User: What surface does this nanobody cover on its target, a DUF3788 domain-containing protein from Bacillota?

Target: MMVNELNQEELESIIGKKKTKLFKKLNSQIHRFYQLDELWCTGGKNWDYEYKIKSKSKSFCSFLFKENVLGFMIIFGKDERVSVEEKRLQFSKEILEKYDNASTFHDGKWVLFEINSDNLNDQFLKLLEIKRKPNVK

Starting binder: DVQLVESGGGVVQPGGSLRLSCVASGYLSDGTSNGWYRQAPGKEREKVAHISFKGNTNYADSAKGRFTISRDESKNTVYLQMNSLRPEDTAAYYCRAFDATTGTTYWGQGTLVTVSS

Backbone model:
């Protein structure tokens, strides 16, 4: 179900002030390089809300929200998974462990990160570049 | 138009209990979350408890184990059960509703809770 953008007060009431700042920082970094379609909706079974960023009707990445948890999901299609394998040495062990343990479904490999710091933001941007080259600047 | 009206505040001794009620008038969608906030004199308003539209709850560290948020959808009422009250809990308590389908936030006018011996 589509919903309106969560304001700062609602975000903070769900995930706290620290994770709200982490969400806004990573989202701002993504929008610095990408101007893509955005959609707020109710989450699936395990989440209250999802903020989807889409490239030409396909998932680019998503932020996921439930009580005290901020998630970040990237879904990798077949060609994108090939590109990840070609570039494995560019990624940290932490990134690759999450990637390698993620399940592959009909629509791709669903790699979920729980965001508790900004330490991996540059790595997340590298992963997103596999899906699409920057289209801003 | 939606109005939220709190009740149940008052003066109580330390260790006592109070139950706050917040009745909504008007239409709120199934995508509505609720919360209780408080503001002590000279301090910023802070979250005490939150309940999502799916019924998932969270609490401020100061409230965990002592306070419980609950919702009775048949009565359009949200509750805050406050047990083991402390002088530090003295504040004006505000009910909040957020309707995700409209993006609108509603606040009650507040009810005063005073914990003193």
């Amino acid at each position: 179900m589509m919903v309106n953008e969560l304001n700062q007060e609602e975000l903070e009431s769900i995930i706290g002030k620290k994770k709200t700042k982490l969400f806004k920082k990573l989202n701002s970094q993504i929008h610095r390089f990408y101007q893509l379609d955005e959609l707020w909706c109710t989450g699936g079974k395990n989440w209250d809300y999802e903020y989807k960023i889409k490239s030409k009707s396909k998932s680019f990445c998503s932020f996921l929200f439930k009580e005290n948890v901020l998630g970040f999901m990237i879904i990798f299609g077949k060609d994108e998974r090939v590109s990840v394998e070609e570039k494995r040495l560019q990624f940290s062990k932490e990134i690759l462990e999450k990637y390698d343990n993620a399940s592959t479904f009909h629509d791709g490999k669903w790699v979920l990160f729980e965001i508790n710091s900004d330490n991996l933001n540059d790595q997340f941007l590298k992963l997103l570049e596999i899906k699409r080259k920057p289209n801003v600047k | 138009d939606v109005q939220l009206v709190e009740s149940g505040g008052g003066v109580v001794q330390p260790g006592g209990s109070l139950r706050l009620s917040c009745v909504a008038s008007g239409y709120l969608s199934d995508g509505t979350s609720n919360g209780w906030y408080r503001q002590a004199p000279g301090k910023e308003r802070e979250k005490v408890a939150h309940i999502s539209f799916k019924g998932n709850t969270n609490y401020a560290d100061s409230a965990k184990g002592r306070f419980t948020i609950s919702r009775d959808e048949s009565k359009n009422t949200v509750y805050l059960q406050m047990n083991s009250l402390r002088p530090e809990d003295t504040a004006a308590y505000y009910c909040r509703a957020f309707d995700a389908t409209t993006g609108t936030t509603y606040w009650g006018q507040g009810t005063l809770v005073t914990v003193s011996s």

Reply: It covers two neighbouring regions. One is the target's N-terminal loop and following helix, from Met1 to Ile14, including the acidic Glu9 and Glu10. The other is a patch of strands and loops spanning Thr42 to Tyr49 and Lys66 to Asn68. Numbering runs sequentially along each chain, without an antibody scheme. All structures and binding outcomes here are computed, not measured.

User: Each round edits the parent, meaning the best design so far. Does Phe98Met, in the binder's CDR3, strengthen or weaken the complex?

Reply: It weakens it greatly, by prediction. Phe98 rests against the target's Leu6 and Glu10, while the methionine variant has no reliable placement. A flexible chain probably cannot replace the ring's broad, rigid face. The starting design remains the parent.

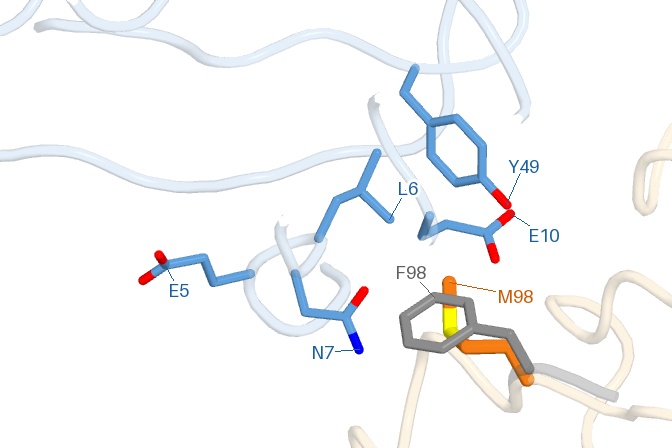
Phe98Met near target Leu6 and Glu10, with the old side chain gray, the new one orange and target residues blue. Here and below, any dashes link polar atoms that lie close in one sampled model; the text counts only contacts that most of the models share.

User: Is Ser52Lys, in CDR2, worth synthesizing for tighter binding?

Reply: No, it is predicted to bind far worse. Ser52 only grazes the target's Asp48 and Glu67. Lysine suits their charge, yet no dependable complex emerges, so there may be too little room for it.

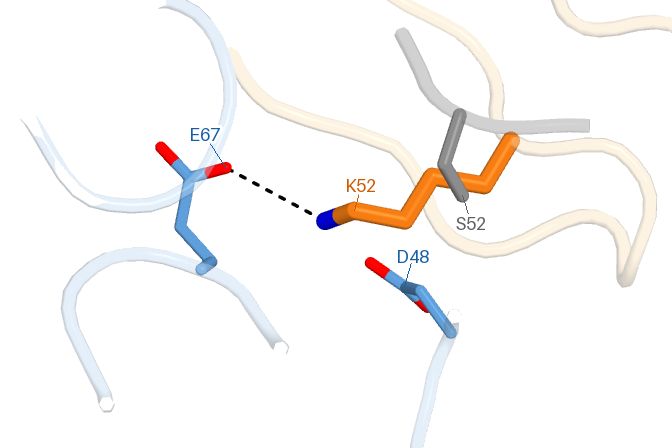
Ser52Lys beside target Asp48 and Glu67.

User: Say we engineer Thr102Asn into CDR3. Gain, loss, or no real change?

Reply: No real change is expected. Both small polar residues just brush the target's Asn4, suggesting that this side chain contributes little. The parent keeps threonine.

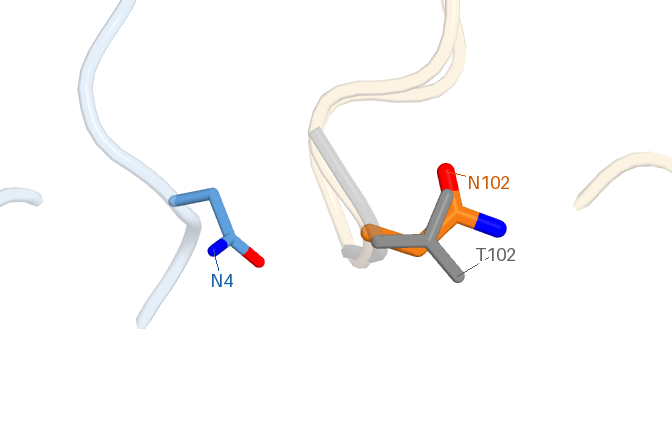
Thr102Asn beside target Asn4.

User: Does Thr105His, further along CDR3, raise, lower or preserve binding?

Reply: It lowers predicted binding sharply. Thr105 hydrogen-bonds to the target's Asn7, and with histidine the docking becomes uncertain. Histidine can form such bonds too, but its larger ring may not fit the same spacing.

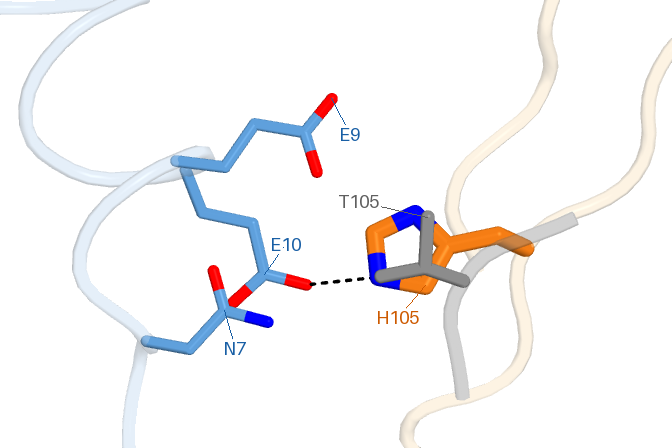
Thr105His near target Asn7, Glu9 and Glu10.

User: Rate Ser33Lys in CDR1 plus Thr101Glu in CDR3 as positive, negative or null for affinity.

Reply: Strongly negative in the model. Ser33 hydrogen-bonds to the target's Glu10, and Thr101 lightly touches Met1 and Asn4. The variant has no trustworthy pose. Lysine may crowd Glu10, or glutamate may be unwelcome on this acidic surface.

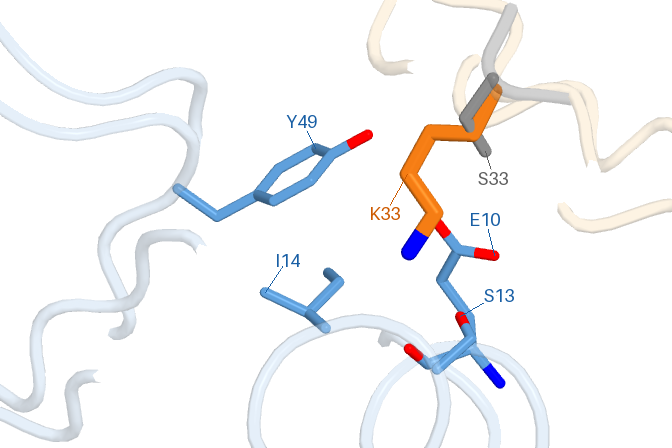
Ser33Lys, laid onto the parent's pose, near target Glu10, Ser13 and Ile14.

User: Do Ser33Gly and Ser52Arg together strengthen or weaken the complex?

Reply: They weaken the modelled complex, plainly though less severely, and its geometry is unresolved. Glycine removes the hydroxyl that bonds to the target's Glu10, while arginine adds bulk where serine skims Asp48 and Glu67. Either could be responsible.

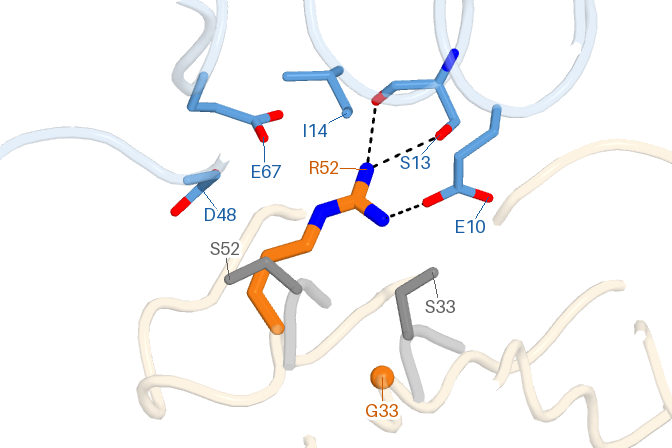
Ser33Gly and Ser52Arg near target Glu10, Asp48 and Glu67.

User: Is a variant with Asn56Glu and Asn58Val, both in CDR2, worth making?

Reply: No, much weaker binding is predicted, with no settled pose. Asn56 hydrogen-bonds to the target's Asp48, which glutamate would likely repel. Asn58 bonds to Glu67 and the backbone of Ser13 and Ile14, which valine's side chain cannot do. Their separate costs are unknown.

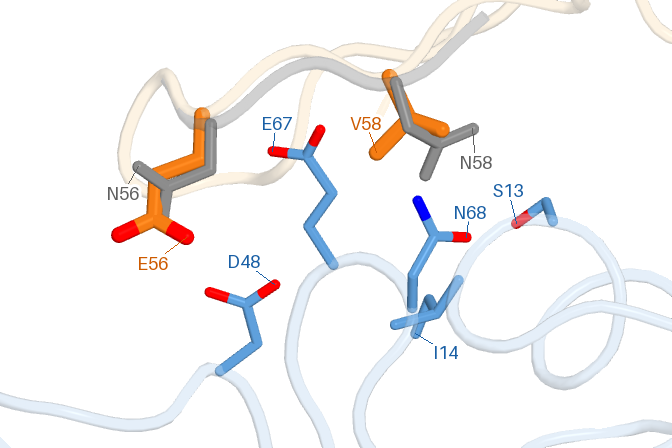
Asn56Glu and Asn58Val near target Ser13, Ile14, Asp48 and Glu67.

User: Say we combine Thr57Met in CDR2 with Arg96Tyr in CDR3. Gain, loss, or no real change?

Reply: No real change is predicted. Position 57 hardly meets the target's Glu67 either way. Arg96 lies against Glu9 and forms a salt bridge with Glu10. Tyrosine hydrogen-bonds to Glu10 instead, and the binder's Phe98 gains contact with Asn7. A neutral donor thus seems workable here, but neither edit is kept.

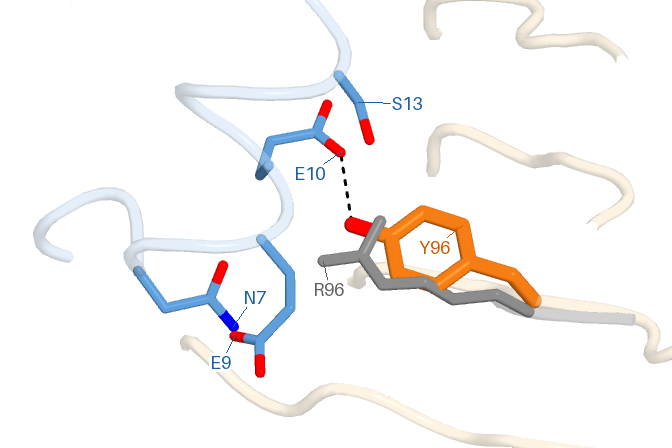
Arg96Tyr near target Asn7, Glu9 and Glu10.

User: Does Gly31Leu in CDR1, paired with Phe98Ile, raise, lower or preserve binding?

Reply: The pair lowers computed binding heavily and leaves the pose in doubt. Gly31 only grazes the target's Tyr49, and leucine adds considerable bulk there. Isoleucine removes the ring that covers Leu6 and Glu10, echoing the methionine result, though leucine may share the blame.

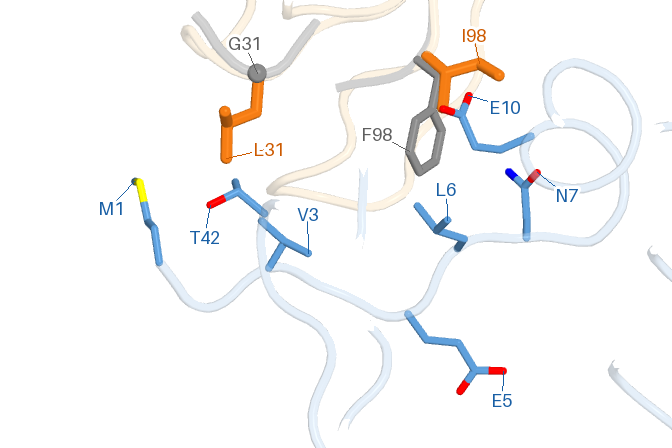
Gly31Leu and Phe98Ile near target Val3, Leu6 and Glu10.

User: How do you rate Gly31Ile with Asn58His for affinity?

Reply: Very negative, by prediction, with no credible docking. Isoleucine enlarges a residue that scarcely reaches the target's Tyr49. Histidine is polar but may not reproduce asparagine's bonds to Ser13, Ile14 and Glu67. The effects cannot be separated.

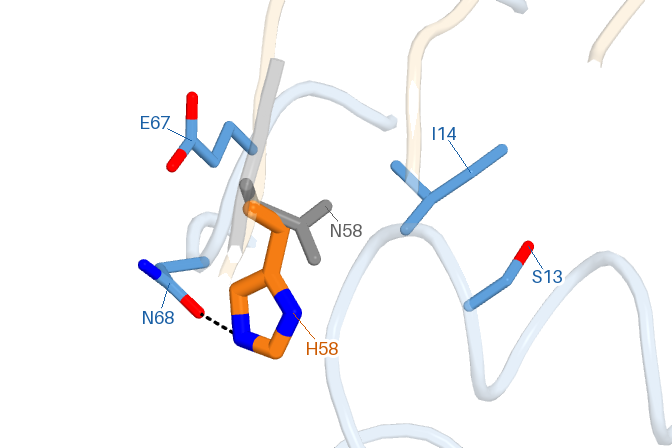
Asn58His near target Ser13, Ile14 and Glu67.

User: Do Gly31Asp and the CDR3 edit Thr104Ile strengthen or weaken the complex?

Reply: They weaken it greatly in the model, which cannot place the binder reliably. Gly31 makes only a glancing contact and Thr104 no consistent one, so lost contacts do not explain this. An unwelcome charge or altered loop shape is possible.

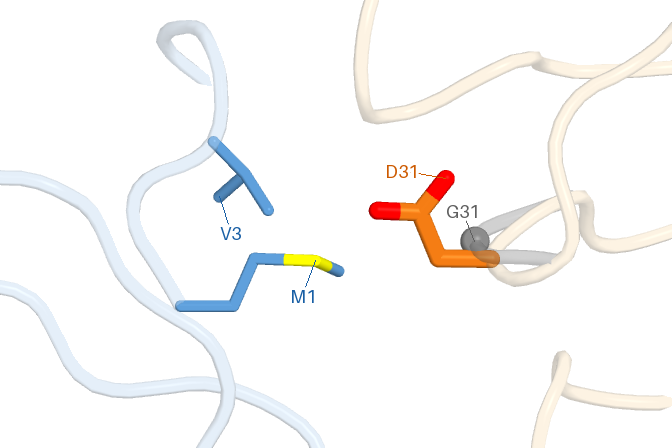
Gly31Asp, laid onto the parent's pose, near target Met1 and Val3.

User: Would Ser33Tyr with Gly103Thr, in CDR3, be worth synthesizing?

Reply: No, it is expected to bind far worse, and its pose is unclear. Tyrosine keeps a hydroxyl but probably overshoots serine's short bond to the target's Glu10. Gly103 only brushes Asn4, though threonine could restrict the loop. Either edit might matter.

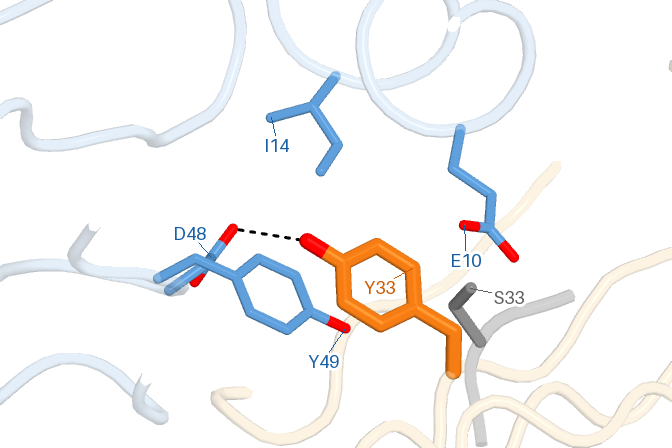
Ser33Tyr near target Glu10, Ile14 and Tyr49.

User: Say we put His50Ser into CDR2. Gain, loss, or no real change?

Reply: A large predicted loss. His50 hydrogen-bonds to the target's Glu10 and Glu67 and leans on Ser13, linking the two regions. Serine is probably too short to span them, and no convincing complex forms.

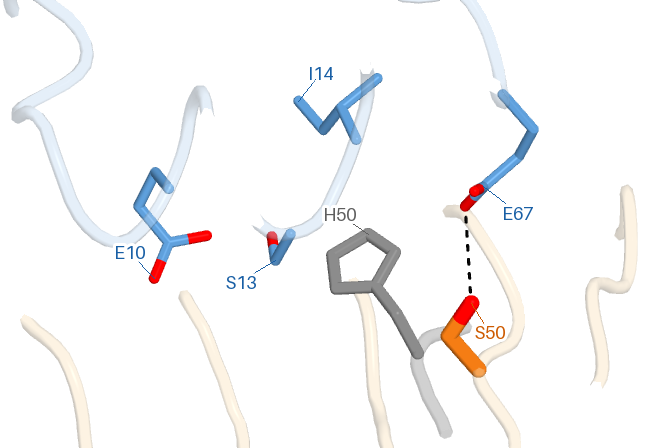
His50Ser near target Glu10, Ser13 and Glu67.

User: Do Gly31Thr and Phe98Tyr together raise, lower or preserve binding?

Reply: They raise predicted binding, and this variant becomes the parent. Where glycine grazed the target's Tyr49, threonine nestles against Val3. Tyr98 keeps the ring on Leu6 and Glu10 and adds a hydrogen bond to the Glu5 backbone. This round alone cannot say which edit helps.

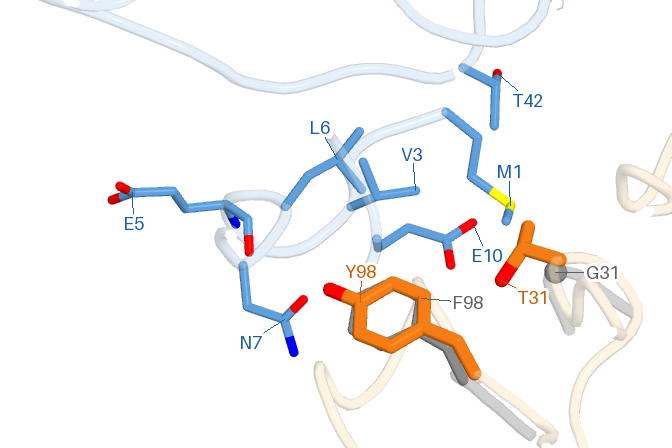
Gly31Thr and Phe98Tyr near target Val3, Glu5, Leu6 and Glu10.

User: Rate the reversal Tyr98Phe as positive, negative or null.

Reply: Positive, by prediction, making this the new parent. The bond to the target's Glu5 disappears while the packing on Leu6 and Glu10 stays. Perhaps that bond does not repay the cost of stripping water from the hydroxyl.

Only Gly31Thr now differs from the start, so it earns the credit. Threonine seems to offer a compact contact with Val3. Leucine, isoleucine and aspartate may be too large or too charged, but each came with another edit.

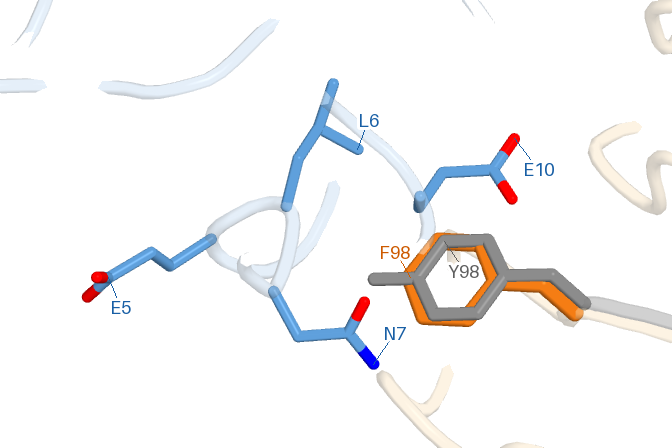
Tyr98Phe near target Glu5, Leu6 and Glu10.

User: Do Phe53Met and Asn56Ile, both in CDR2, strengthen or weaken the complex?

Reply: They weaken the predicted complex severely, leaving no firm pose. Phe53 lies across the target's Thr42, Asp48 and Tyr49, a surface methionine may cover poorly. Isoleucine cannot supply Asn56's hydrogen bond to Asp48. Both could contribute, and the parent stands.

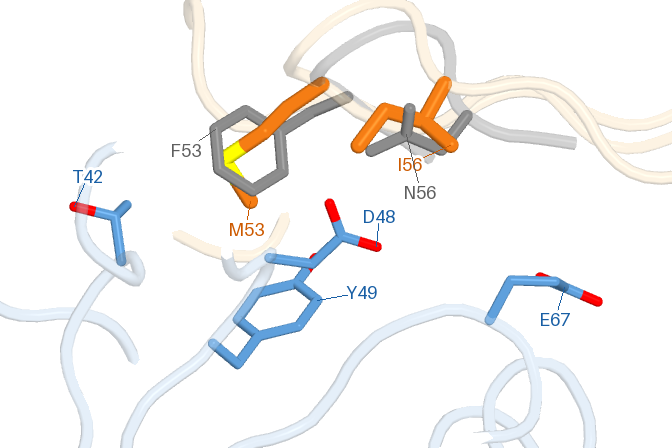
Phe53Met and Asn56Ile near target Thr42, Asp48 and Tyr49.

User: Is Asn56Arg with Thr101Ala worth synthesizing?

Reply: Yes, tighter binding is predicted, and both edits enter the parent. Asn56 hydrogen-bonds to the target's Asp48, whereas arginine forms salt bridges with Asp48 and Glu67 and bonds to the Lys45 backbone. Position 101 keeps its backbone bond to Asn4, which needs no particular side chain.

In exchange, the binder's His50 and Asn58 lose their hydrogen bonds to Glu67, and Asn58 also loses its bond to Ile14. Arginine's reach and charge plausibly outweigh this, although neither edit is tested alone.

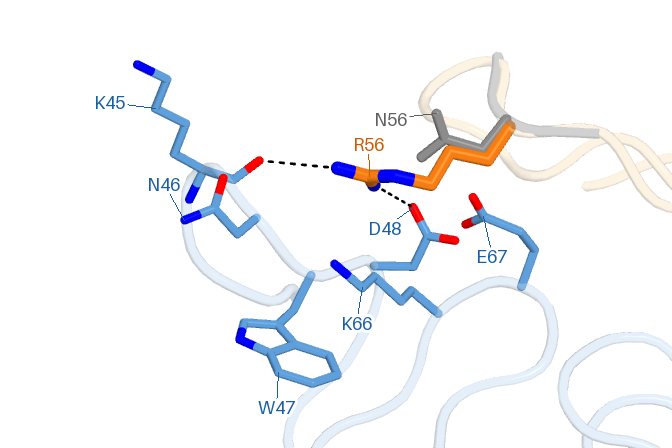
Asn56Arg near target Lys45, Asp48 and Glu67.

User: Say we add Phe53Leu and Asn58Asp. Gain, loss, or no real change?

Reply: A large loss in the model, with the placement uncertain. Leucine removes the flat ring from the target's Thr42, Asp48 and Tyr49. Asn58 still bonds to the Ser13 backbone and touches Glu67, and aspartate would swap its hydrogen-bond donor for a negative charge beside that glutamate. Either could explain it, and neither is kept.

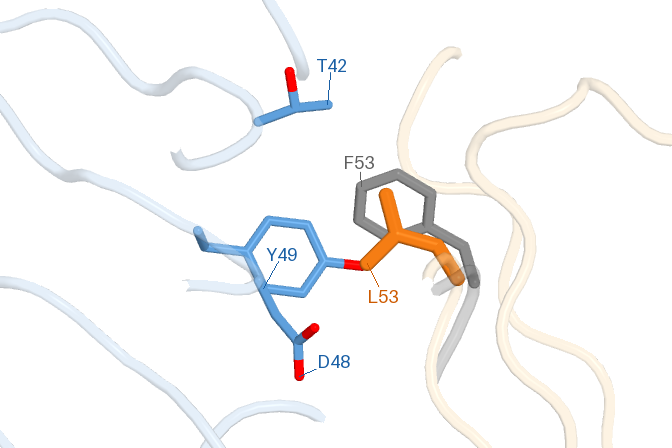
Phe53Leu near target Thr42, Asp48 and Tyr49.

User: Which design comes out best overall?

Reply: The one carrying Gly31Thr, Asn56Arg and Thr101Ala. It has a confidently modelled interface and is predicted to bind far better than the start.

Final binder: DVQLVESGGGVVQPGGSLRLSCVASGYLSDTTSNGWYRQAPGKEREKVAHISFKGRTNYADSAKGRFTISRDESKNTVYLQMNSLRPEDTAAYYCRAFDAATGTTYWGQGTLVTVSS

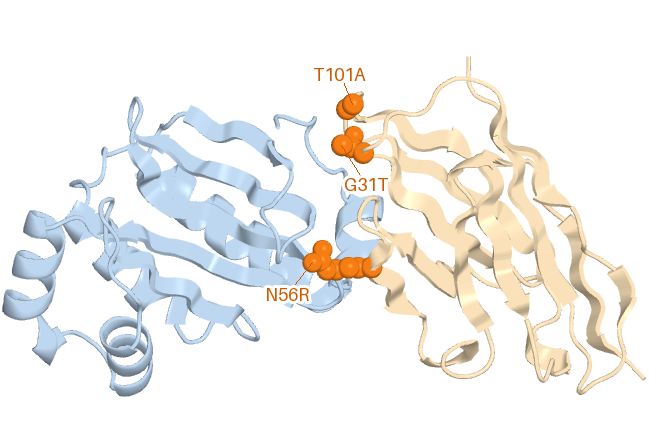
The final complex, with the target pale blue, the binder pale orange and side chains differing from the start as orange spheres.

User: What does this target want from a binder?

Reply: The predictions favor hydrogen-bond donors and well-placed positive charge facing its acidic residues. The binder's Ser33, His50 and Arg96 surround the target's Glu10, though tyrosine seems tolerated at 96. Arg56 bridges Asp48 and Glu67, while Lys54 bonds to the backbone of Gly43, Gly44 and Trp47. Compact polar residues complete the network, with Asn58 at Ser13 and Thr105 at Asn7.

They also favor phenylalanine at binder position 98, over the target's Leu6 and Glu10, and threonine at 31, against Val3. Phenylalanine looks preferable at 53 too, over Thr42 and Tyr49, although that evidence comes from paired edits.

The predictions argue against shortening His50, enlarging Ser52 or Thr105, and giving up the ring at 98. Less certainly, they discourage replacing Ser33 or placing acidic or hydrophobic side chains at 56 and 58. Even on this acidic surface, added positive charge appears useful only where it has room.